Designing an antibody Fv against Nostoc RelE

The target is the addiction module toxin RelE from an unclassified Nostoc: MYKIEFSPKAERAFSKLSELVREKITLKIDNLTFDPRPPGVKKLKGGKNQYRIRVENYRILYTIEDSILLILIVDLGDRKEIYKNM

The starting Fv, with its heavy (H:) and light (L:) chains each numbered sequentially: VH: EVQLVESGPALVKPTQTLTLTCSFSGFSVSSEDYAVSWIRQPPGKALEWLALIGLGGKPDYITYSSSLKTRLTISKDTSKSQVVLTMTNMDPVDTATYYCARVVIDKDLPLLYFDLWGRGTLVTVSS VL: QPVLTQPPSASGTPGQRVTISCSGSSSKPGPMRVSWYQQVPGTAPKLLIYGNNKRPSGVPDRFSGSKSATSASLAISGLQSEDEADYYCAAFDLRVNGGAVFGGGTKLTVL

The two are predicted to dock like this:
């Protein structure tokens, strides 16, 4: 099992979501603890072991540290907002 | 039959280290489907979760109560089908019944829950 | 403090339906996926419901669970004297330094 940690940015973004969206995103994030690279995941460029998954119009950006079984949720949000800081 | 049995001292003096052992049978000690957890209950008070250790996988999945983590260590001995909890610097407020419980790890739903509990062991902290 | 809030007590008469609520803290919100435990005085807790509404084998079907947007509920229909006990909700938080959290418990009295 992997442990899940949120960055301060991801924590703030998550707290602003509607209850319905939070439920859907949380289910997807919880599945990462058992399968950190689920079907449909995209590994991002830059070689920092960064990944993106989709939930409807939302994207979840995270890193995987397999040596300590840690997933860091780096950012999440609507498709347009999540890419503006890349 | 699946069973969990807590063992340890009934009386501990303040500042001493408590060591509790959970002995279990009837399920695999290396199963990725299970964890073992410790929970305590002060007399007349609510249940308080302490710690959890996954029985399978590497490295071991271990979590602690955030308020008590500096005082807790959880480990497993797969050859003996045991999980051990140590709690340092005991105080009279730590007087409680201590339970070990089996946790089901359902990766498909996903969710975790306590499906079986030991009978508990009362630990009194008094001088 | 517990993150899960339950009423401290509930009561009913034999044959009635009683509900016990469990609501999470808004400071760290996530979907409620609670389990429910019955503790008869002097005994260890026993699993009644997991995953909000799933009943393990051996638990009577008069025990049921449900979830709303803000809380989870345990319902006991056809209340019986042996249902007099303490009831706890619990949930696991999969975040780092997370684990399980229990509600404060509800003492159910059968009148």

All structures and binding outcomes described here are computed predictions, and none comes from an experiment.

1. The first variant carries L:P31T in CDR-L1 and scores about level with the starting design, which serves as the reference until a variant scores above it. Threonine removes the backbone constraint of the proline ring and adds a hydroxyl group. Neither design can be placed reliably on the target, so there are no contacts to compare. The substitution is not kept.

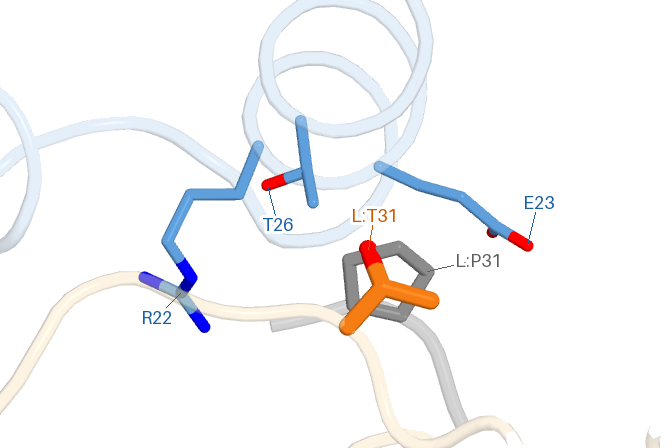
L:P31T is shown with target R22, E23 and T26, with the old side chain in gray, the new one in orange and the target's residues in blue. These views use one predicted model apiece and draw its polar contacts as dashes; the description keeps to bonds found in a majority of the models.

2. With H:L112Y in CDR-H3 and L:V96I in CDR-L3, predicted affinity decreases. Both side chains grow, one into an aromatic ring with a polar tip and the other by a single carbon. The binding mode remains uncertain, and the loss cannot be assigned to either substitution. Both are dropped.

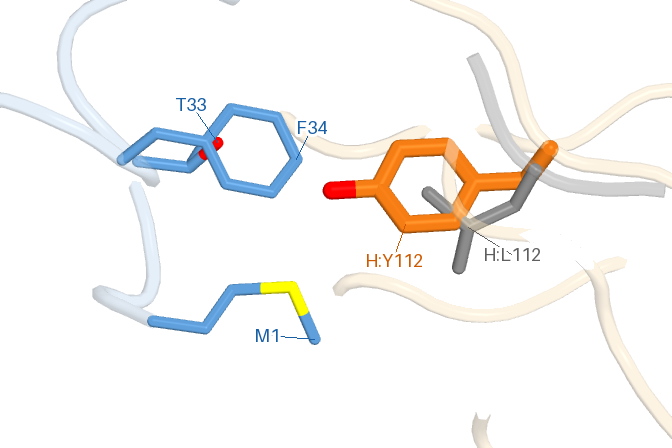
H:L112Y is shown with target M1, T33 and F34.

3. Combining H:P59S in CDR-H2 with H:D106G and H:K107R in CDR-H3 gives a variant that scores below the reference. Removing a proline and introducing a glycine both tend to loosen a loop, whereas arginine preserves the charge of lysine. Added flexibility is a possible cost, but there is no dependable complex against which to check that idea. The reference stays.

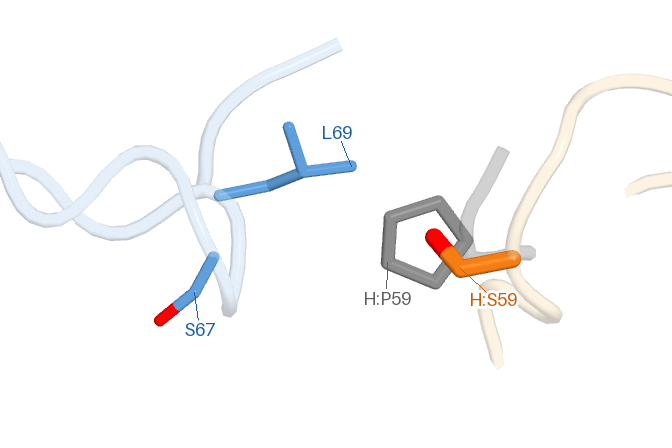
H:P59S appears with target S67 and L69.

4. A variant with L:R95D alone, in CDR-L3, is predicted to bind more weakly. A long, positive side chain becomes a short, negative one. Because this is the only change, the loss belongs to this position, although without a settled pose we cannot tell whether charge or reach matters more. Arginine is retained.

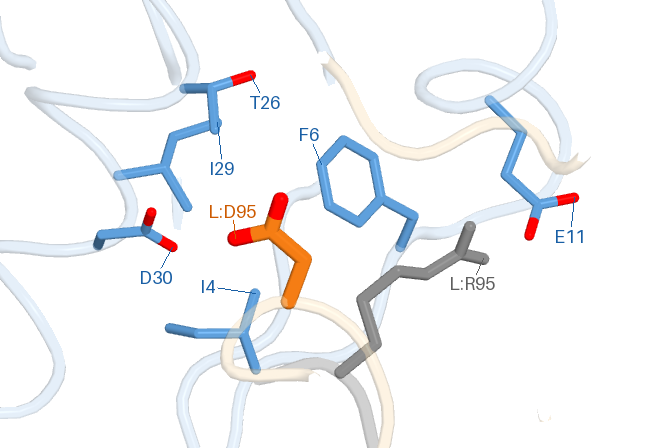
L:R95D is drawn with target I4, F6, E11, T26, I29 and D30.

5. H:Y61H in CDR-H2 is paired with H:K107S in CDR-H3, and predicted affinity decreases. Histidine offers a smaller, more polar ring than tyrosine, and serine lacks both the charge and the long hydrocarbon stem of lysine. Either could remove useful surface, but no reliable contacts are available to explain the result. Neither is kept.

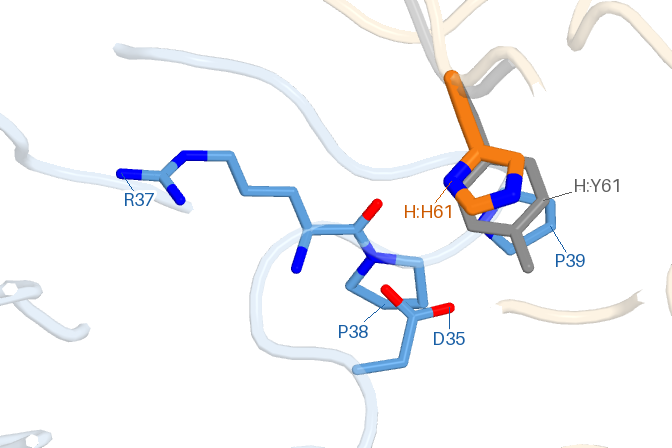
H:Y61H is shown with target D35, R37, P38 and P39, with the previous binder superimposed on the new pose.

6. The CDR-H3 pair H:I105P and H:L112I scores below the reference. Proline restricts the backbone and removes an amide hydrogen, while isoleucine moves the side-chain branch closer to the main chain. The loop may change shape as a result, though its placement on the target is unresolved in both designs. The pair is discarded.

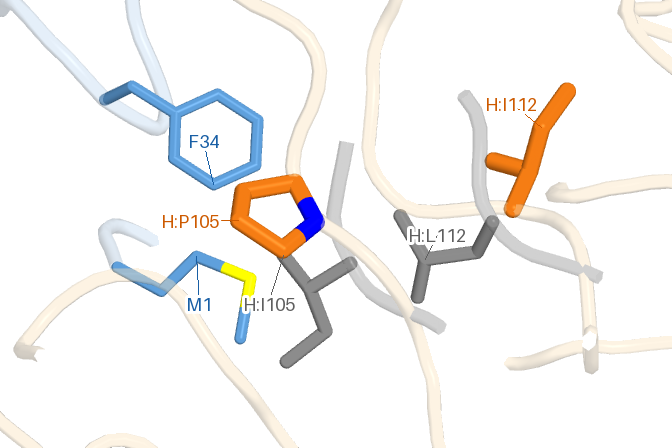
H:I105P and H:L112I appear with target M1 and F34.

7. With H:Y61S in CDR-H2, H:L112F in CDR-H3 and L:R95L in CDR-L3, the Fv is predicted to bind more weakly. It loses one aromatic ring, gains another and gives up a positive charge, still without a well-defined pose. Each position has already featured in a weaker variant, but this combination cannot separate their effects. The reference is unchanged.

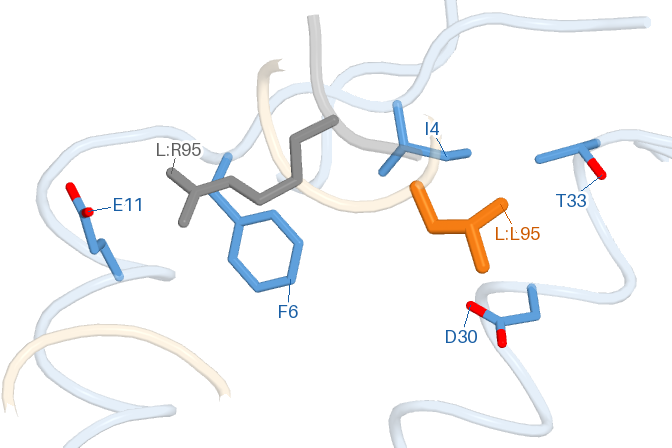
L:R95L is shown with target I4, F6, E11, D30 and T33.

8. L:R33T in CDR-L1 and L:L94Y in CDR-L3 together leave predicted affinity essentially unchanged. One removes a charge, and the other replaces an aliphatic side chain with an aromatic one. Since the binding geometry is still undetermined, this tolerance says little about what either position would need in a formed interface. Neither is carried forward.

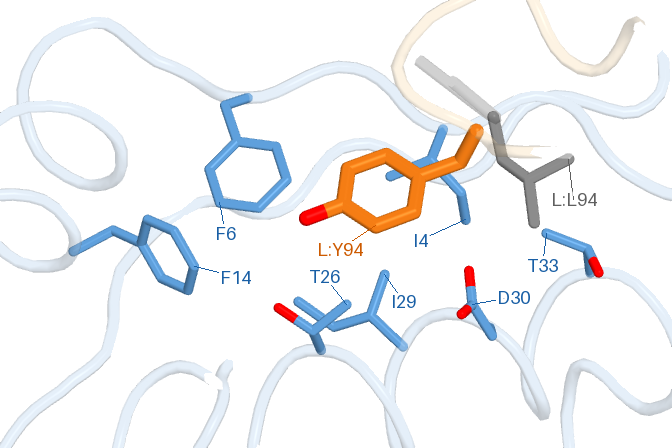
L:L94Y is drawn with target I4, F6, F14, T26, I29, D30 and T33.

9. The single substitution L:V96G in CDR-L3 scores about the same as the reference. Removing the side chain frees the backbone, yet it brings neither a clear penalty nor a trustworthy pose. The valine side chain appears to contribute little in this background, and with no gain from its removal it stays.

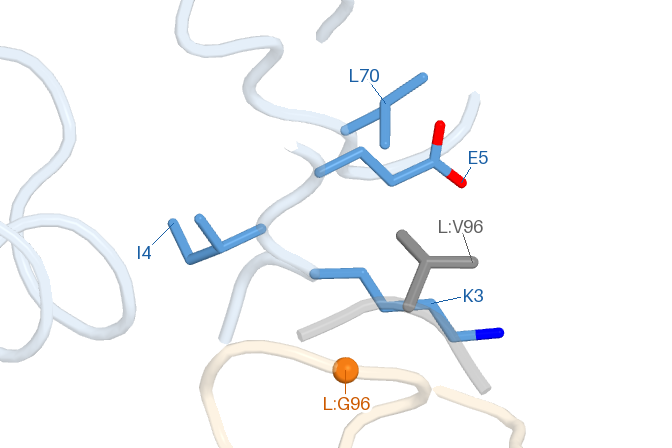
L:V96G appears with target K3, I4, E5 and L70.

10. When H:K107M and H:P110E in CDR-H3 are combined with L:R33N in CDR-L1, predicted affinity decreases. Two positive charges disappear, a negative one arrives, and CDR-H3 loses a proline. Electrostatics or loop shape could be responsible, but the modelled complexes are too uncertain to distinguish them. All three are dropped.

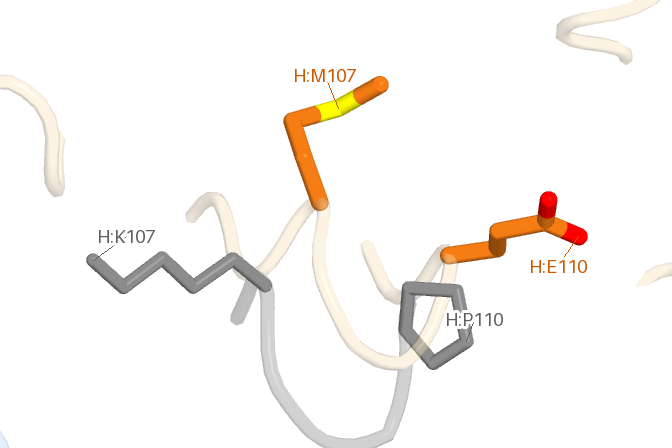
H:P110E and H:K107M are shown with the previous binder superimposed on the new pose and no target residue near enough to draw.

11. The neighboring CDR-L1 substitutions L:P31G and L:M32L give a variant that is predicted to bind more tightly. The Fv now has a credible pose, in which L:G31 grazes target E23 and T26 on a helix and L:L32 makes no consistent contact. Such light contact hardly accounts for the gain. One possibility is that the pair lets the loop settle differently against the helix, though neither substitution is tested alone. This variant becomes the reference.

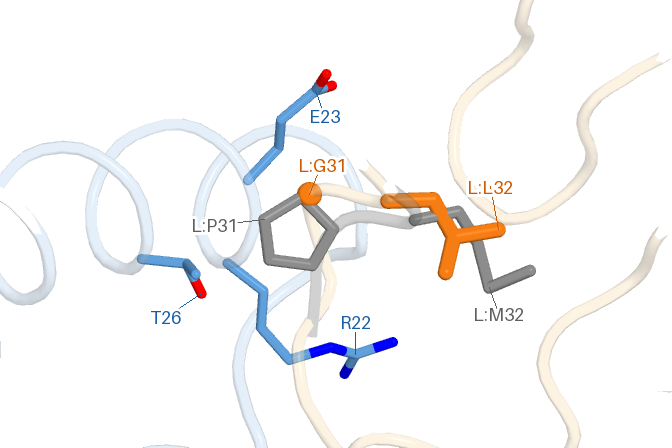
L:P31G and L:M32L are shown with target R22, E23 and T26.

12. With H:L55P in CDR-H2 and L:N97D in CDR-L3, predicted affinity increases. H:L55 has no stable contact with the target, whereas H:P55 rests against target M1, a good nonpolar match for the proline ring. The CDR-L3 position makes no lasting contact as either asparagine or aspartate. Elsewhere, H:Y61 gains packing against target Y2, and L:P29 against target F14. The benefit may therefore come from better seating of both chains on hydrophobic surface. Both substitutions enter the reference.

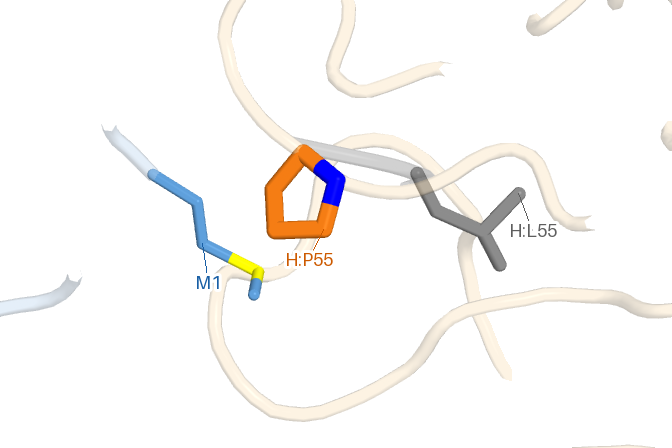
H:L55P is drawn with target M1, with the previous binder overlaid on the new pose.

13. H:L112T alone, in CDR-H3, scores far below the reference. The leucine only brushes target M1 and F34, yet with threonine the Fv no longer has a reliable pose at all. A shorter, more polar side chain plausibly suits these nonpolar neighbors poorly. Tyrosine, isoleucine and phenylalanine here also appear in weaker variants, always alongside other changes, so the shape of leucine may matter as well as its hydrophobicity. Leucine stays.

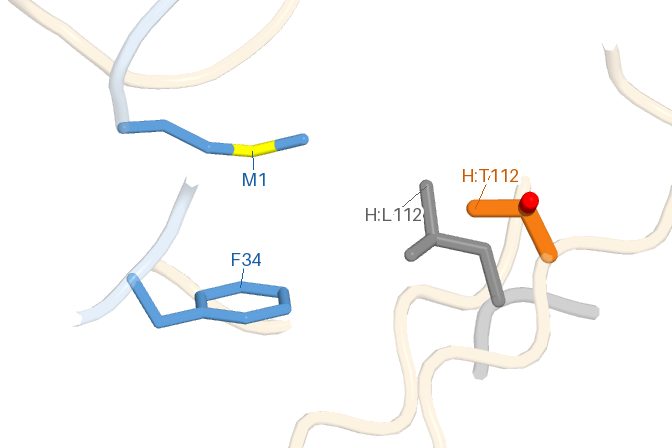
H:L112T appears with target M1 and F34.

14. A variant carrying H:E32D in CDR-H1, H:D108A in CDR-H3 and L:G31I in CDR-L1 scores above the reference. Neither heavy-chain position engages the target consistently before or after, and L:I31 loses the faint contact that glycine makes with target E23. Meanwhile, L:L32 gains packing against target T26, and H:I105 loses its packing against target M1. The effect seems indirect, perhaps through loop conformation, and the contacts do not single out a cause. All three are carried forward.

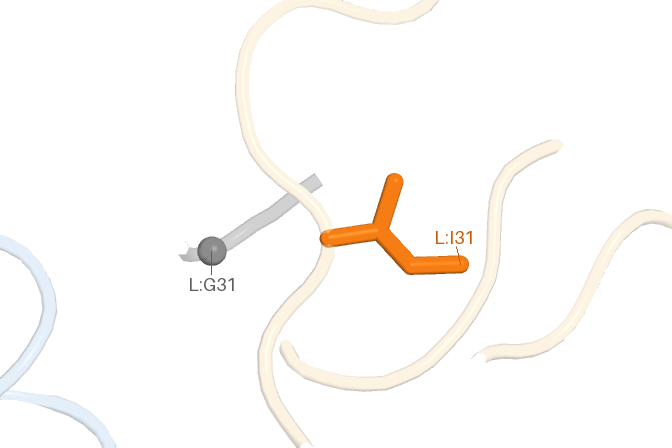
L:G31I is shown with the previous binder overlaid on the new pose and no target residue within drawing range.

15. H:P55L, L:I31P and L:L32M restore three starting residues in CDR-H2 and CDR-L1, and predicted affinity decreases sharply. In the reference, H:P55 lies against target M1 and shares a main-chain hydrogen bond with it, and leucine keeps neither interaction. Packing against target E23 and T26 passes from L:L32 to L:P31, leaving L:M32 without a regular partner. H:I105 and H:L112 gain contact with target M1, and L:A69 with target E19, but H:P59 leaves target I68 and H:Y61 leaves target Y2. The new contacts apparently fail to make up for a loosened CDR-H2, although the three reversions cannot be judged separately. The reference stands.

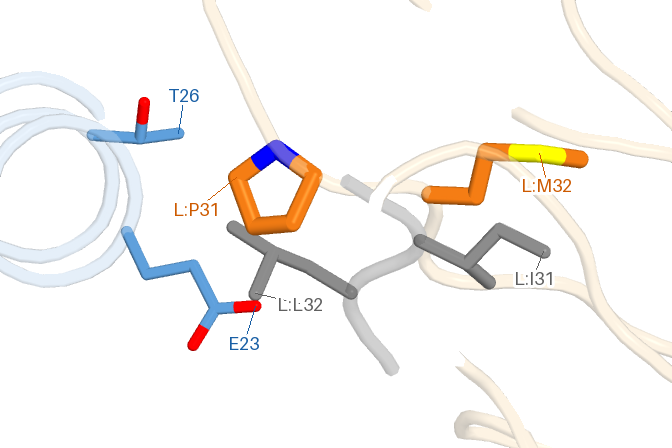
L:L32M and L:I31P are drawn with target E23 and T26.

16. With L:R33H in CDR-L1 and L:V96F in CDR-L3, the Fv is predicted to bind more weakly. L:R33 lies against target L27 and forms a salt bridge with target D30, and the shorter, mostly neutral histidine does neither. L:V96 contacts target K3 and E5 and makes a main-chain hydrogen bond with target I4, whereas the bulkier phenylalanine sits against target F6 and E11 instead. L:R95 also switches its salt bridge from target E11 to D30 and gains packing against target T26 and I29. Losing either the L:R33 contacts or the hydrogen bond to the strand could explain the decline. Neither substitution is kept.

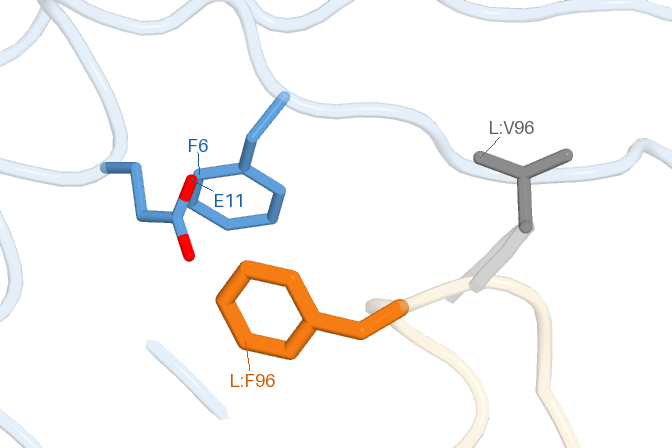
L:V96F appears with target F6 and E11, with the previous binder superimposed on the new pose.

17. H:D60E in CDR-H2 gives a large increase in predicted affinity. The charge is preserved, and the side chain grows by one methylene group. Aspartate has no persistent target contact, and glutamate only skims target L69, but the pose as a whole shifts. H:Y61 gains packing against target L69, and H:I105 and H:L112 against target M1. In exchange, H:P55 gives up its packing with target M1, H:P59 with target I68, and L:L32 with target E23. The gain belongs to this one substitution and probably comes from reseating the Fv more than from the glutamate's own contact. It is kept.

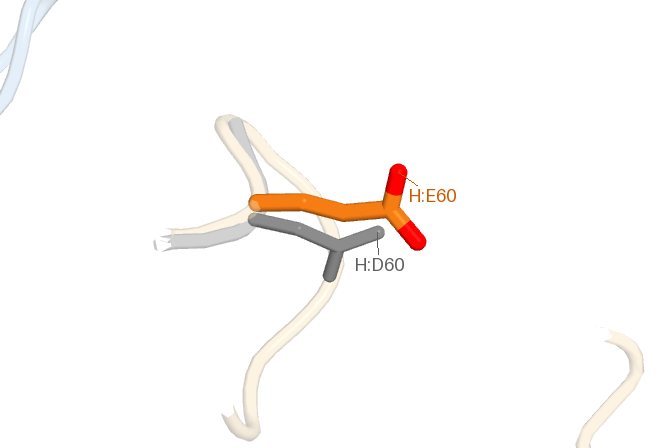
H:D60E is shown with the previous binder overlaid on the new pose and no target residue close enough to include.

The best design overall is variant 17: VH: EVQLVESGPALVKPTQTLTLTCSFSGFSVSSDDYAVSWIRQPPGKALEWLALIGPGGKPEYITYSSSLKTRLTISKDTSKSQVVLTMTNMDPVDTATYYCARVVIDKALPLLYFDLWGRGTLVTVSS VL: QPVLTQPPSASGTPGQRVTISCSGSSSKPGILRVSWYQQVPGTAPKLLIYGNNKRPSGVPDRFSGSKSATSASLAISGLQSEDEADYYCAAFDLRVDGGAVFGGGTKLTVL

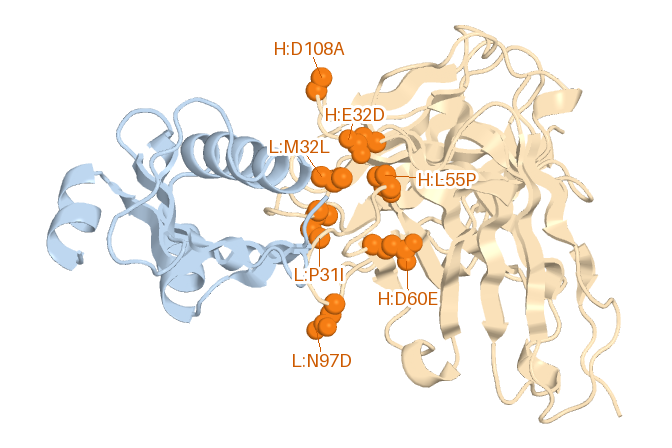
The whole final complex is shown with the target in pale blue, the binder in pale orange and the side chains that differ from the start as orange spheres.

This design carries H:E32D, H:L55P, H:D60E, H:D108A, L:P31I, L:M32L and L:N97D. It scores far above the starting Fv, and its interface is predicted with confidence. Most of its contacts come from residues present from the start, which suggests that the substitutions mainly help to position them.

On the heavy chain, the predictions favor nonpolar coverage of target M1 and F34. The aliphatic H:I105 and H:L112 contact both, H:K107 lies against target F34, and H:P110 covers target D30, N31 and F34. An aromatic residue, H:Y61, spans target M1, Y2, K3 and L69, with H:P59 also meeting target L69. The framework residue H:I62 adds a backbone hydrogen bond with target K3. Beside these residues, H:E60 is strongly preferred to aspartate.

On the light chain, the favored design holds the target's helical surface with CDR-L1 and its strand with CDR-L3. The compact ring of L:P29 fits against target F6, F14, T26 and I29, while target D30 has a backbone hydrogen bond with L:G30 and packing from L:L32. The aliphatic L:L94 and L:V96 both form main-chain hydrogen bonds with target I4, the first also contacting target T33 and F34 and the second target E5.

The predictions argue most directly against threonine in place of H:L112 and, in the starting background, aspartate in place of L:R95. They also disfavor reverting H:P55, L:I31 and L:L32 together, and pairing L:R33H with L:V96F. Replacing H:Y61 or H:K107 looks unhelpful, though that evidence comes only from combined changes. Overall, they favor preserving the hydrophobic contacts and the hydrogen bonds to the target strand while adjusting the loop residues around them.